Engineer: The target is a DUF4240 domain-containing protein from Achromobacter, possibly just one domain of it.

Target: MEINEYWELVEKARKSVDDPADAHAVAESLKEIIKTMDLESIKGAANAYTQLTRAAYNLQLWGAAYVINGGCSDDGFDYFIGWLIGQGKKTYEKALADPDWLAKVEVEADEAYCEDMLSVATQAYEELTGGYPTGLTVFPLPELGPIWDFDDAKEMRRRYPKLYEKFM

Starting 80-residue minibinder: SEERRRRQIFDSFAFLSKRLSEAYEKNSHKLTDEEREFVEFFLRNYARFVLEGLTYSDEAIEFYRENKKEAFEILRKMQR

Here is the predicted structure of the unmutated complex.
């Protein structure tokens, strides 16, 4: 499945819910949409989601998640990326280009996460077949760049001035 | 809130500990004996705080604050 095809499914899900900012509602609608597809396309959707998570896996975005959510463990960052994908292609691309731009997105402190997004396609497959999909593509996590201290207020205010003002 | 602040600090401690452990496994040869001893000391204390349920304690927070600067410097050395 091409990445833009996956984004079309996400946009369809977002249009189907009352509040597209609610990533949990989007995840549930996206699962129902994916369940209408053939099994190979469902596996393609699982692979597309994982590709998008790998493209977002960097320290700049992790630091933004830390500011918004009041801390961000490894699992917490996975859930943040799920939330971000649920916000749609435009928000996702803007956040990757400039994570501080997320200060413009309407989200409450400590609520920019969605665990459900991680398993939407694999749950759709399991609900249709009774089994977990096999033959999914492996996408290794990229190496992180040079680390800085997310608790350094001066550093974080410098890197995320808008997010820091809004959440800190 | 104080609870939010303690969670933030411990998440940073966990993050640094995991990155330090991963780099150490691959690149400990880049370190002096003193630096290796520090890394093992730092990681052992992280593990102790988790095992003993002390993650949000004043002791864990103070340990992290006292030691994080040296831990970050050593981590950057291994990542070079």
């Amino acid at each position: 499945m091409e990445i833009n095809e996956y984004w079309e499914l996400v946009e369809k899900a977002r249009k189907s819910v009352d509040d597209p900012a609610d990533a949990h509602a989007v995840a549930e609608s996206l699962k129902e949409i994916i369940k209408t597809m053939d099994l190979e396309s469902i596996k393609g959707a699982a692979n597309a989601y994982t590709q998008l998570t790998r493209a977002a896996y960097n320290l700049q975005l992790w630091g933004a998640a830390y500011v918004i959510n009041g801390g961000c463990s490894d699992d917490g960052f996975d859930y943040f990326i799920g939330w971000l994908i649920g916000q749609g292609k435009k928000t996702y691309e803007k956040a990757l280009a400039d994570p501080d731009w997320l200060a413009k997105v309407e989200v409450e402190a400590d609520e920019a996460y969605c665990e459900d997004m991680l398993s939407v396609a694999t749950q759709a497959y399991e609900e249709l077949t009774g089994g977990y999909p096999t033959g999914l593509t492996v996408f290794p996590l990229p190496e992180l760049g040079p680390i800085w201290d997310f608790d350094d207020a001066k550093e974080m205010r410098r890197r995320y001035p808008k997010l820091y003002e809004k959440f800190m | 809130s104080e609870e939010r602040r303690r969670r933030q600090i411990f998440d940073s401690f966990a993050f640094l500990s995991k990155r330090l452990s991963e780099a150490y496994e691959k690149n400990s040869h880049k370190l002096t004996d003193e630096e290796r001893e520090f890394v093992e000391f730092f990681l052992r204390n992280y593990a102790r705080f988790v095992l003993e349920g002390l993650t949000y304690s004043d002791e864990a927070i103070e340990f992290y604050r006292e030691n994080k600067k040296e831990a970050f410097e050593i981590l950057r050395k291994m990542q070079r």

What is the site like?

Analyst: It combines the target's hydrophobic Leu59, Trp62, Tyr66 and Ile147, loop backbone around Gly70, and acidic Asp74, Asp110, Asp149 and Asp151. The binder meets it with helices 1 and 3. All structures and outcomes here are computed, so experiments might show something different.

Engineer: Would Lys68→Thr with Gln79→Ser help or hurt the binder's interaction with the target?

Analyst: Hurt, badly, by prediction. Lys68 forms a salt bridge with the target's Asp149, while Gln79 only grazes the site. The candidate cannot be placed reliably. Losing the charge may be why, but neither mutation is tested alone.

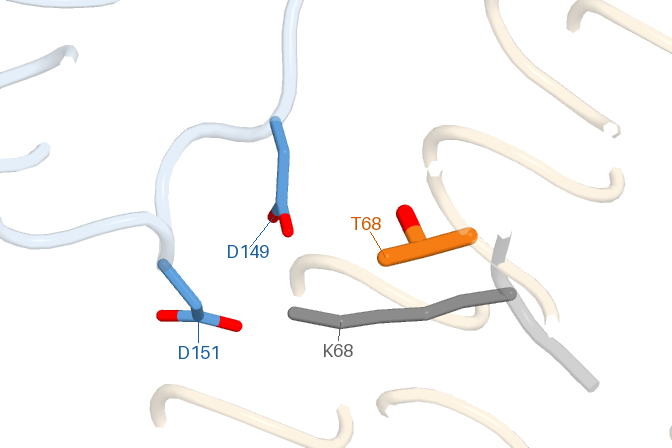
Lys68→Thr near the target's Asp149 and Asp151, with the old side chain gray, the new one orange and target residues blue. Dashes in these pictures mark polar contacts in a single prediction; some don't hold up in repeat predictions, and the text doesn't count them.

Engineer: What is the net effect of Ser12→Ala?

Analyst: A predicted gain in binding, making this the running best. Serine hydrogen-bonds to the target's Tyr66 and Asp151; alanine simply rests against Tyr66. The binder's Tyr64 also gains contact with Asp149 and Asp151, and its Gln8 with Met168. A small nonpolar group may let the surfaces settle together.

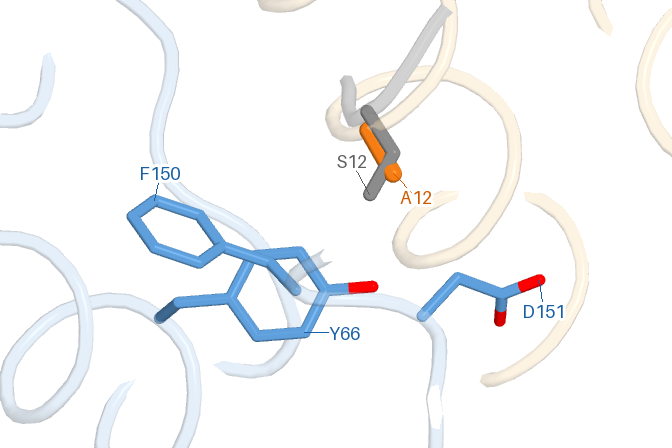
Ser12→Ala beside the target's Tyr66, Phe150 and Asp151.

Engineer: How would binding shift with Gln8→Thr and Ala12→Met?

Analyst: It is predicted to weaken sharply. Thr8 loses the target's Met168 and picks up Gly71, while Met12 extends to Asp149 and Phe150. The binder's Arg4 also loses its salt bridge to Asp110. Added bulk may displace the helix, though either mutation could be responsible.

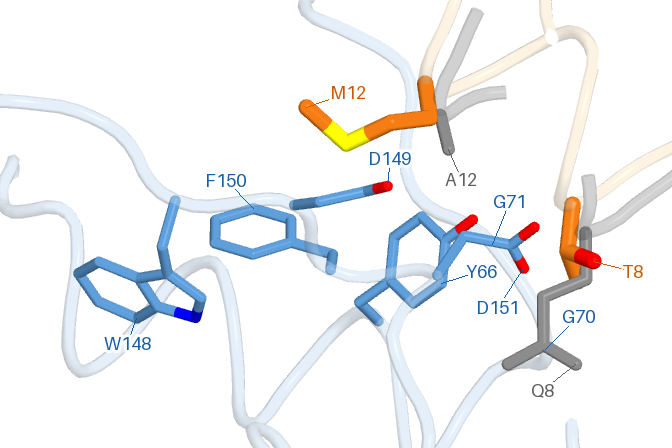
Gln8→Thr and Ala12→Met with the target's Tyr66, Gly71, Asp149 and Phe150.

Engineer: Is Ile9→Tyr worth it?

Analyst: Probably not; binding is predicted to fall steeply. Isoleucine just brushes the target's Tyr66 and Asp151, whereas tyrosine presses against Asp151. The ring may crowd that carboxylate.

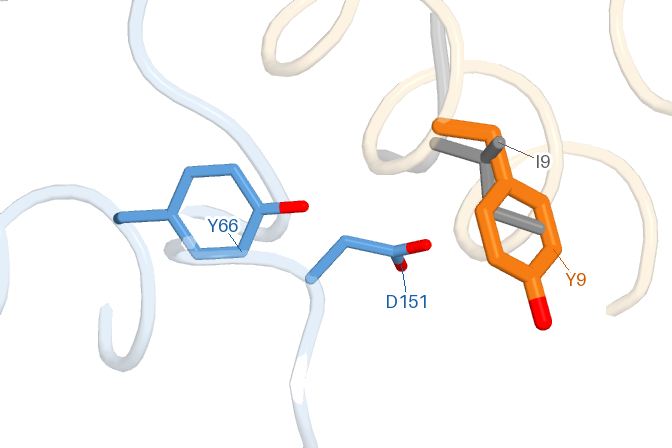
Ile9→Tyr near the target's Tyr66 and Asp151.

Engineer: Would Arg65→Asn help or hurt?

Analyst: It is expected to hurt greatly. Arginine pairs with the target's Asp151, and with asparagine no dependable binding arrangement emerges. A short, neutral side chain presumably cannot replace that salt bridge.

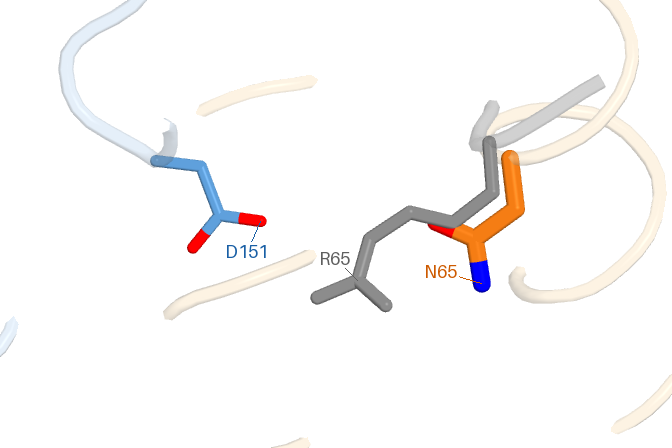
Arg65→Asn opposite the target's Asp151.

Engineer: What does Gln8→Met do to binding overall?

Analyst: It brings a large predicted gain and joins Ala12 in the running best. Both residues lie against the target's Tyr66, Gly70 and Met168, with a backbone hydrogen bond to Tyr66. Since the partners are unchanged, the likely benefit is burying a nonpolar side chain in place of an amide.

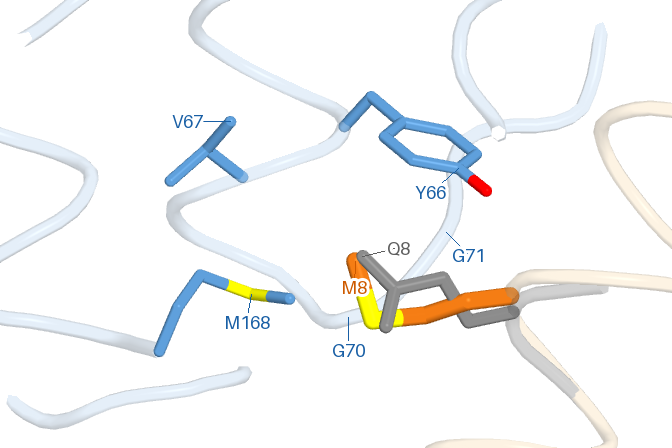
Gln8→Met among the target's Tyr66, Gly70 and Met168.

Engineer: How would binding shift with Ser17→Ala?

Analyst: Hardly at all, by prediction. Neither side chain keeps any lasting contact with the target, so serine stays.

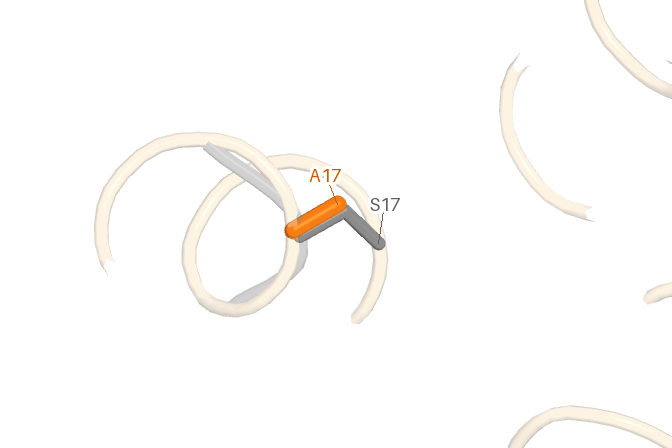
Ser17→Ala, with no target residue close enough to draw.

Engineer: What about Arg7→Ile? Worth it?

Analyst: Probably not, as modelled binding falls. Arginine hydrogen-bonds to the backbone of the target's Asn69 and Gly70 and pairs with Asp110. Isoleucine, which can do neither, merely skims Gly70.

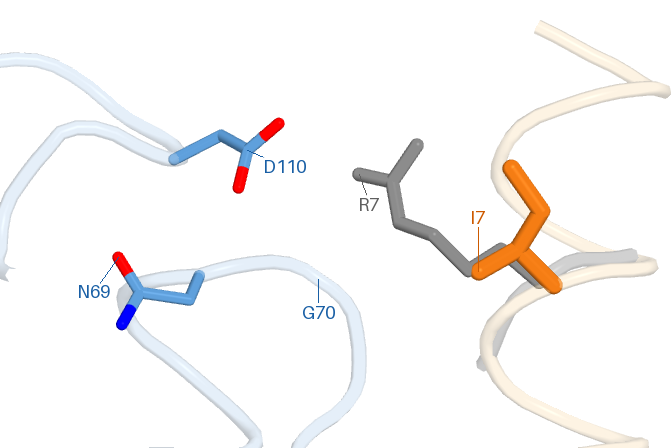
Arg7→Ile near the target's Asn69, Gly70 and Asp110.

Engineer: Does Met8→Glu help or hurt?

Analyst: It hurts severely, in the prediction. Methionine nestles against the target's Tyr66, Gly70 and Met168; the glutamate candidate has no trustworthy fit. Burying negative charge on an already acidic target is probably costly.

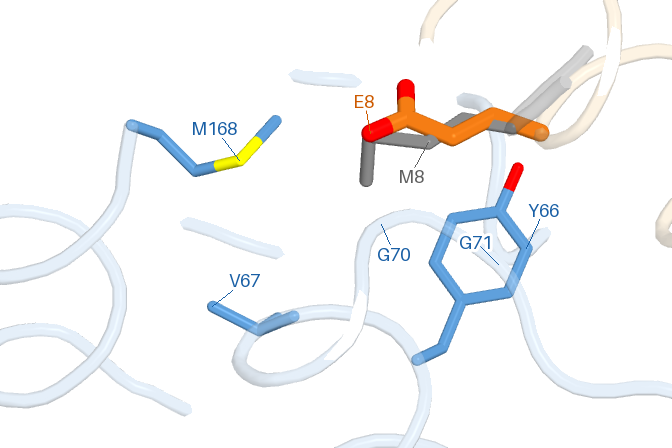
Met8→Glu with the target's Tyr66, Gly70 and Met168.

Engineer: What is the net effect of Ala12→Val?

Analyst: A loss in computed binding. Valine trades alanine's contact with the target's Tyr66 for one with Phe150. Being nonpolar seems insufficient here, and the branched side chain may be too big.

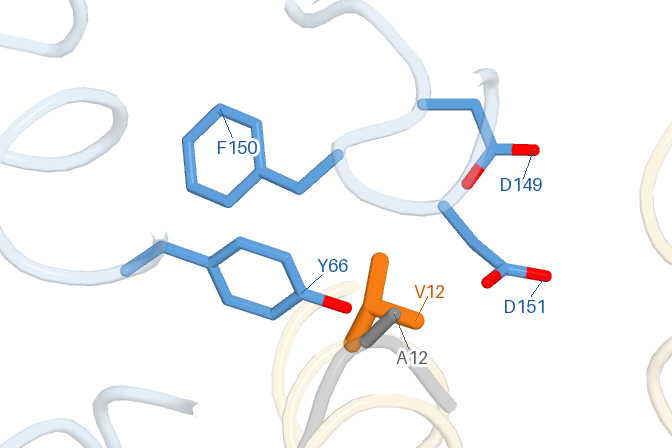
Ala12→Val beside the target's Tyr66 and Phe150.

Engineer: How would binding shift with Lys18→Asn and Leu75→Ala?

Analyst: It is predicted to strengthen, and both enter the running best. Lysine and asparagine alike sit at the fringe of the target's Asp74, while Ala75 gives up most of leucine's contact with Ile147. The binder's Arg76 and Gln79 gain hydrogen bonds to the backbone of Ile147 and Gly145 respectively, although its Glu22 comes unfavorably near Asp74. Helix 3 may seat better, but neither mutation can be credited alone.

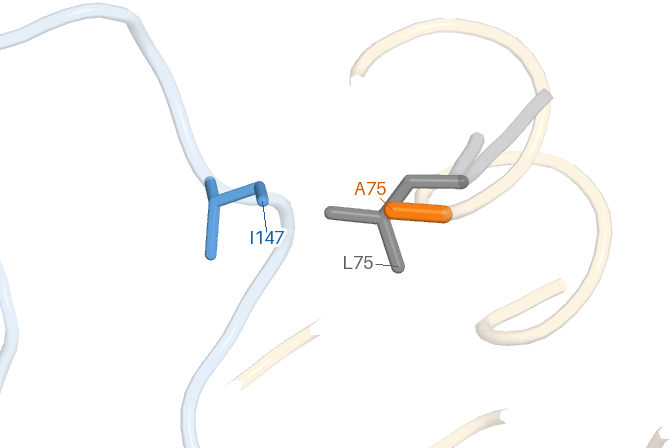
Leu75→Ala next to the target's Ile147.

Engineer: Is Asn18→Leu worth it?

Analyst: Not for binding; little change is expected. Both side chains make only glancing contact with the target's Asp74, so Asn18 stays.

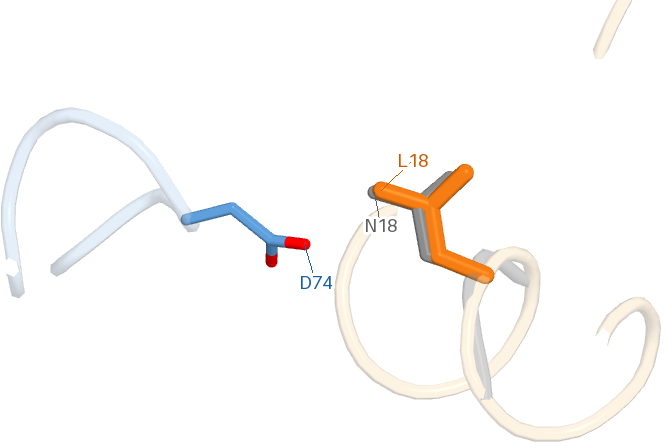
Asn18→Leu near the target's Asp74.

Engineer: Would Arg4→His with Lys68→Arg help or hurt?

Analyst: Hurt considerably, the prediction says. Arg4 pairs with the target's Asp110 and hydrogen-bonds to the backbone of Val67, Ile68 and Phe167; histidine only grazes Gly70. Arg68 keeps lysine's bridge to Asp149 but drops the one to Asp151. New contacts elsewhere, including the binder's Lys26 with the target's Glu143, apparently cannot compensate. Either mutation could contribute.

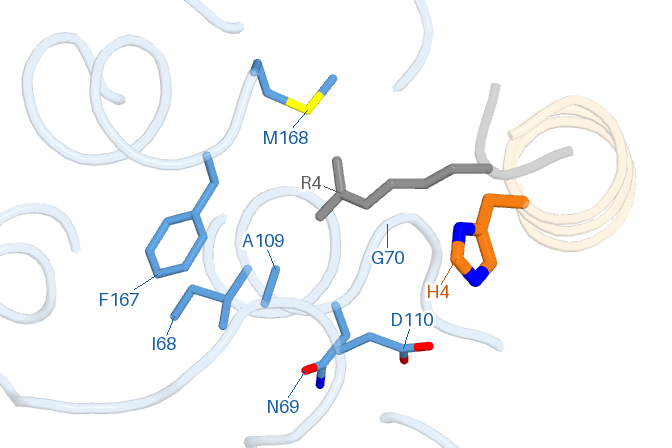
Arg4→His near the target's Ile68, Gly70, Asp110 and Phe167.

Engineer: What is the net effect of Arg19→Gln and Arg76→Gln?

Analyst: A predicted loss in binding. Both positions stay in contact with the target's Ile147, but Gln19 lacks the salt bridge to Asp74, and the binder's Gln79 lets go of Gly145. Removing positive charge plausibly matters, though the mutations' shares are unknown.

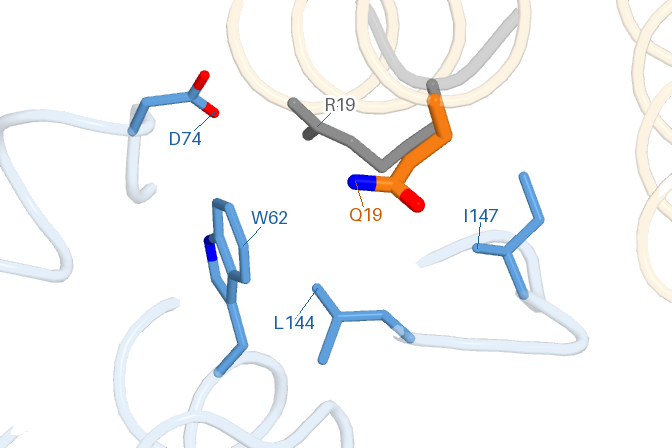
Arg19→Gln with the target's Trp62, Asp74 and Ile147.

Engineer: How would binding shift with Phe72→His?

Analyst: It is expected to weaken dramatically. Phenylalanine covers the target's Ile147, Trp148 and Asp149, and the histidine candidate finds no convincing position. A smaller, more polar ring probably suits this patch poorly.

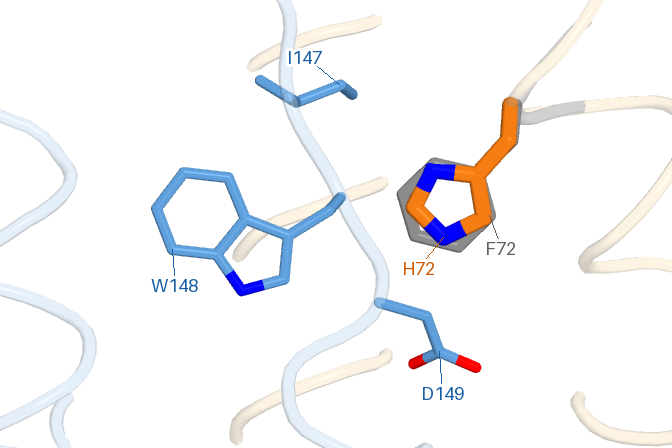
Phe72→His, laid onto the earlier design's pose, by the target's Ile147, Trp148 and Asp149.

Engineer: Is Phe15→Met worth it?

Analyst: Not really; predicted binding is about the same, so Phe15 stays. Methionine retains the target's Leu59, Trp62 and Phe150 but loses Ile147, while the binder's Asn18 gains a hydrogen bond to Asp74. An aromatic ring seems optional here.

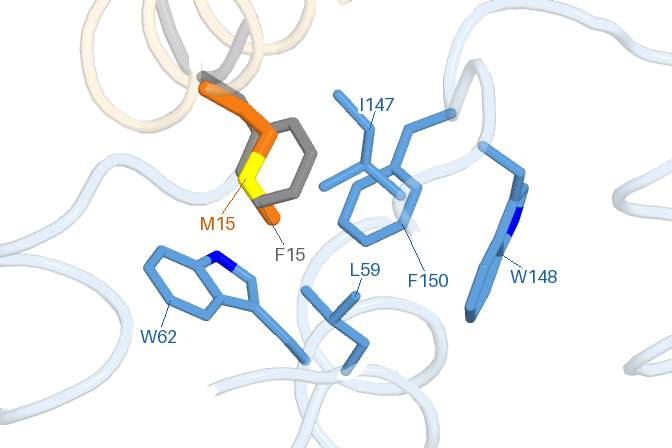
Phe15→Met among the target's Leu59, Trp62, Ile147 and Phe150.

Engineer: Would Phe15→Trp help or hurt?

Analyst: Hurt, by prediction. Tryptophan keeps phenylalanine's partners, but the binder's Asp11 stops leaning on the target's Cys72, and its Arg19 leaves Ile147. The larger ring may nudge its neighbors away.

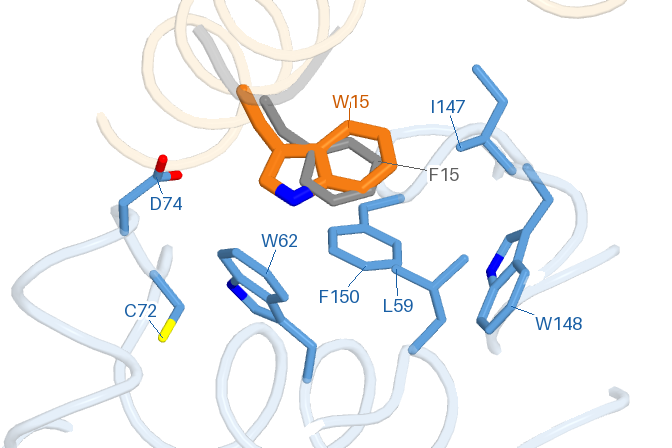
Phe15→Trp among the target's Leu59, Trp62, Cys72 and Ile147.

Engineer: Which design comes out best overall?

Analyst: The one carrying Gln8→Met, Ser12→Ala, Lys18→Asn and Leu75→Ala. It is predicted to bind far better than the start, with a confidently modelled interface.

Final sequence: SEERRRRMIFDAFAFLSNRLSEAYEKNSHKLTDEEREFVEFFLRNYARFVLEGLTYSDEAIEFYRENKKEAFEIARKMQR

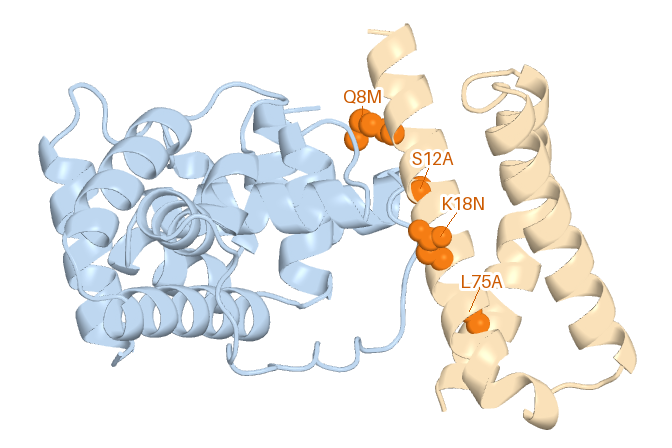
The whole final complex, with the target pale blue, the binder pale orange and side chains that differ from the start as orange spheres.

Engineer: So what does this target want from a binder?

Analyst: The predictions favor a snug nonpolar core: methionine at binder position 8 and alanine at 12 against the target's Tyr66, phenylalanine or methionine at 15 by Leu59 and Trp62, and phenylalanine at 72 over Ile147 and Trp148.

Around that, they favor long, positive side chains facing the target's aspartates: Arg7 for Asp110 and Arg65 for Asp151. Paired mutations suggest the same of Arg4 for Asp110, Arg19 for Asp74 and Lys68 for Asp149. Binder positions 17 and 18 look tolerant.

They disfavor negative charge at binder position 8, a polar ring at 72, extra bulk at 9, 12 or 15, and replacing those positive side chains with shorter, neutral ones.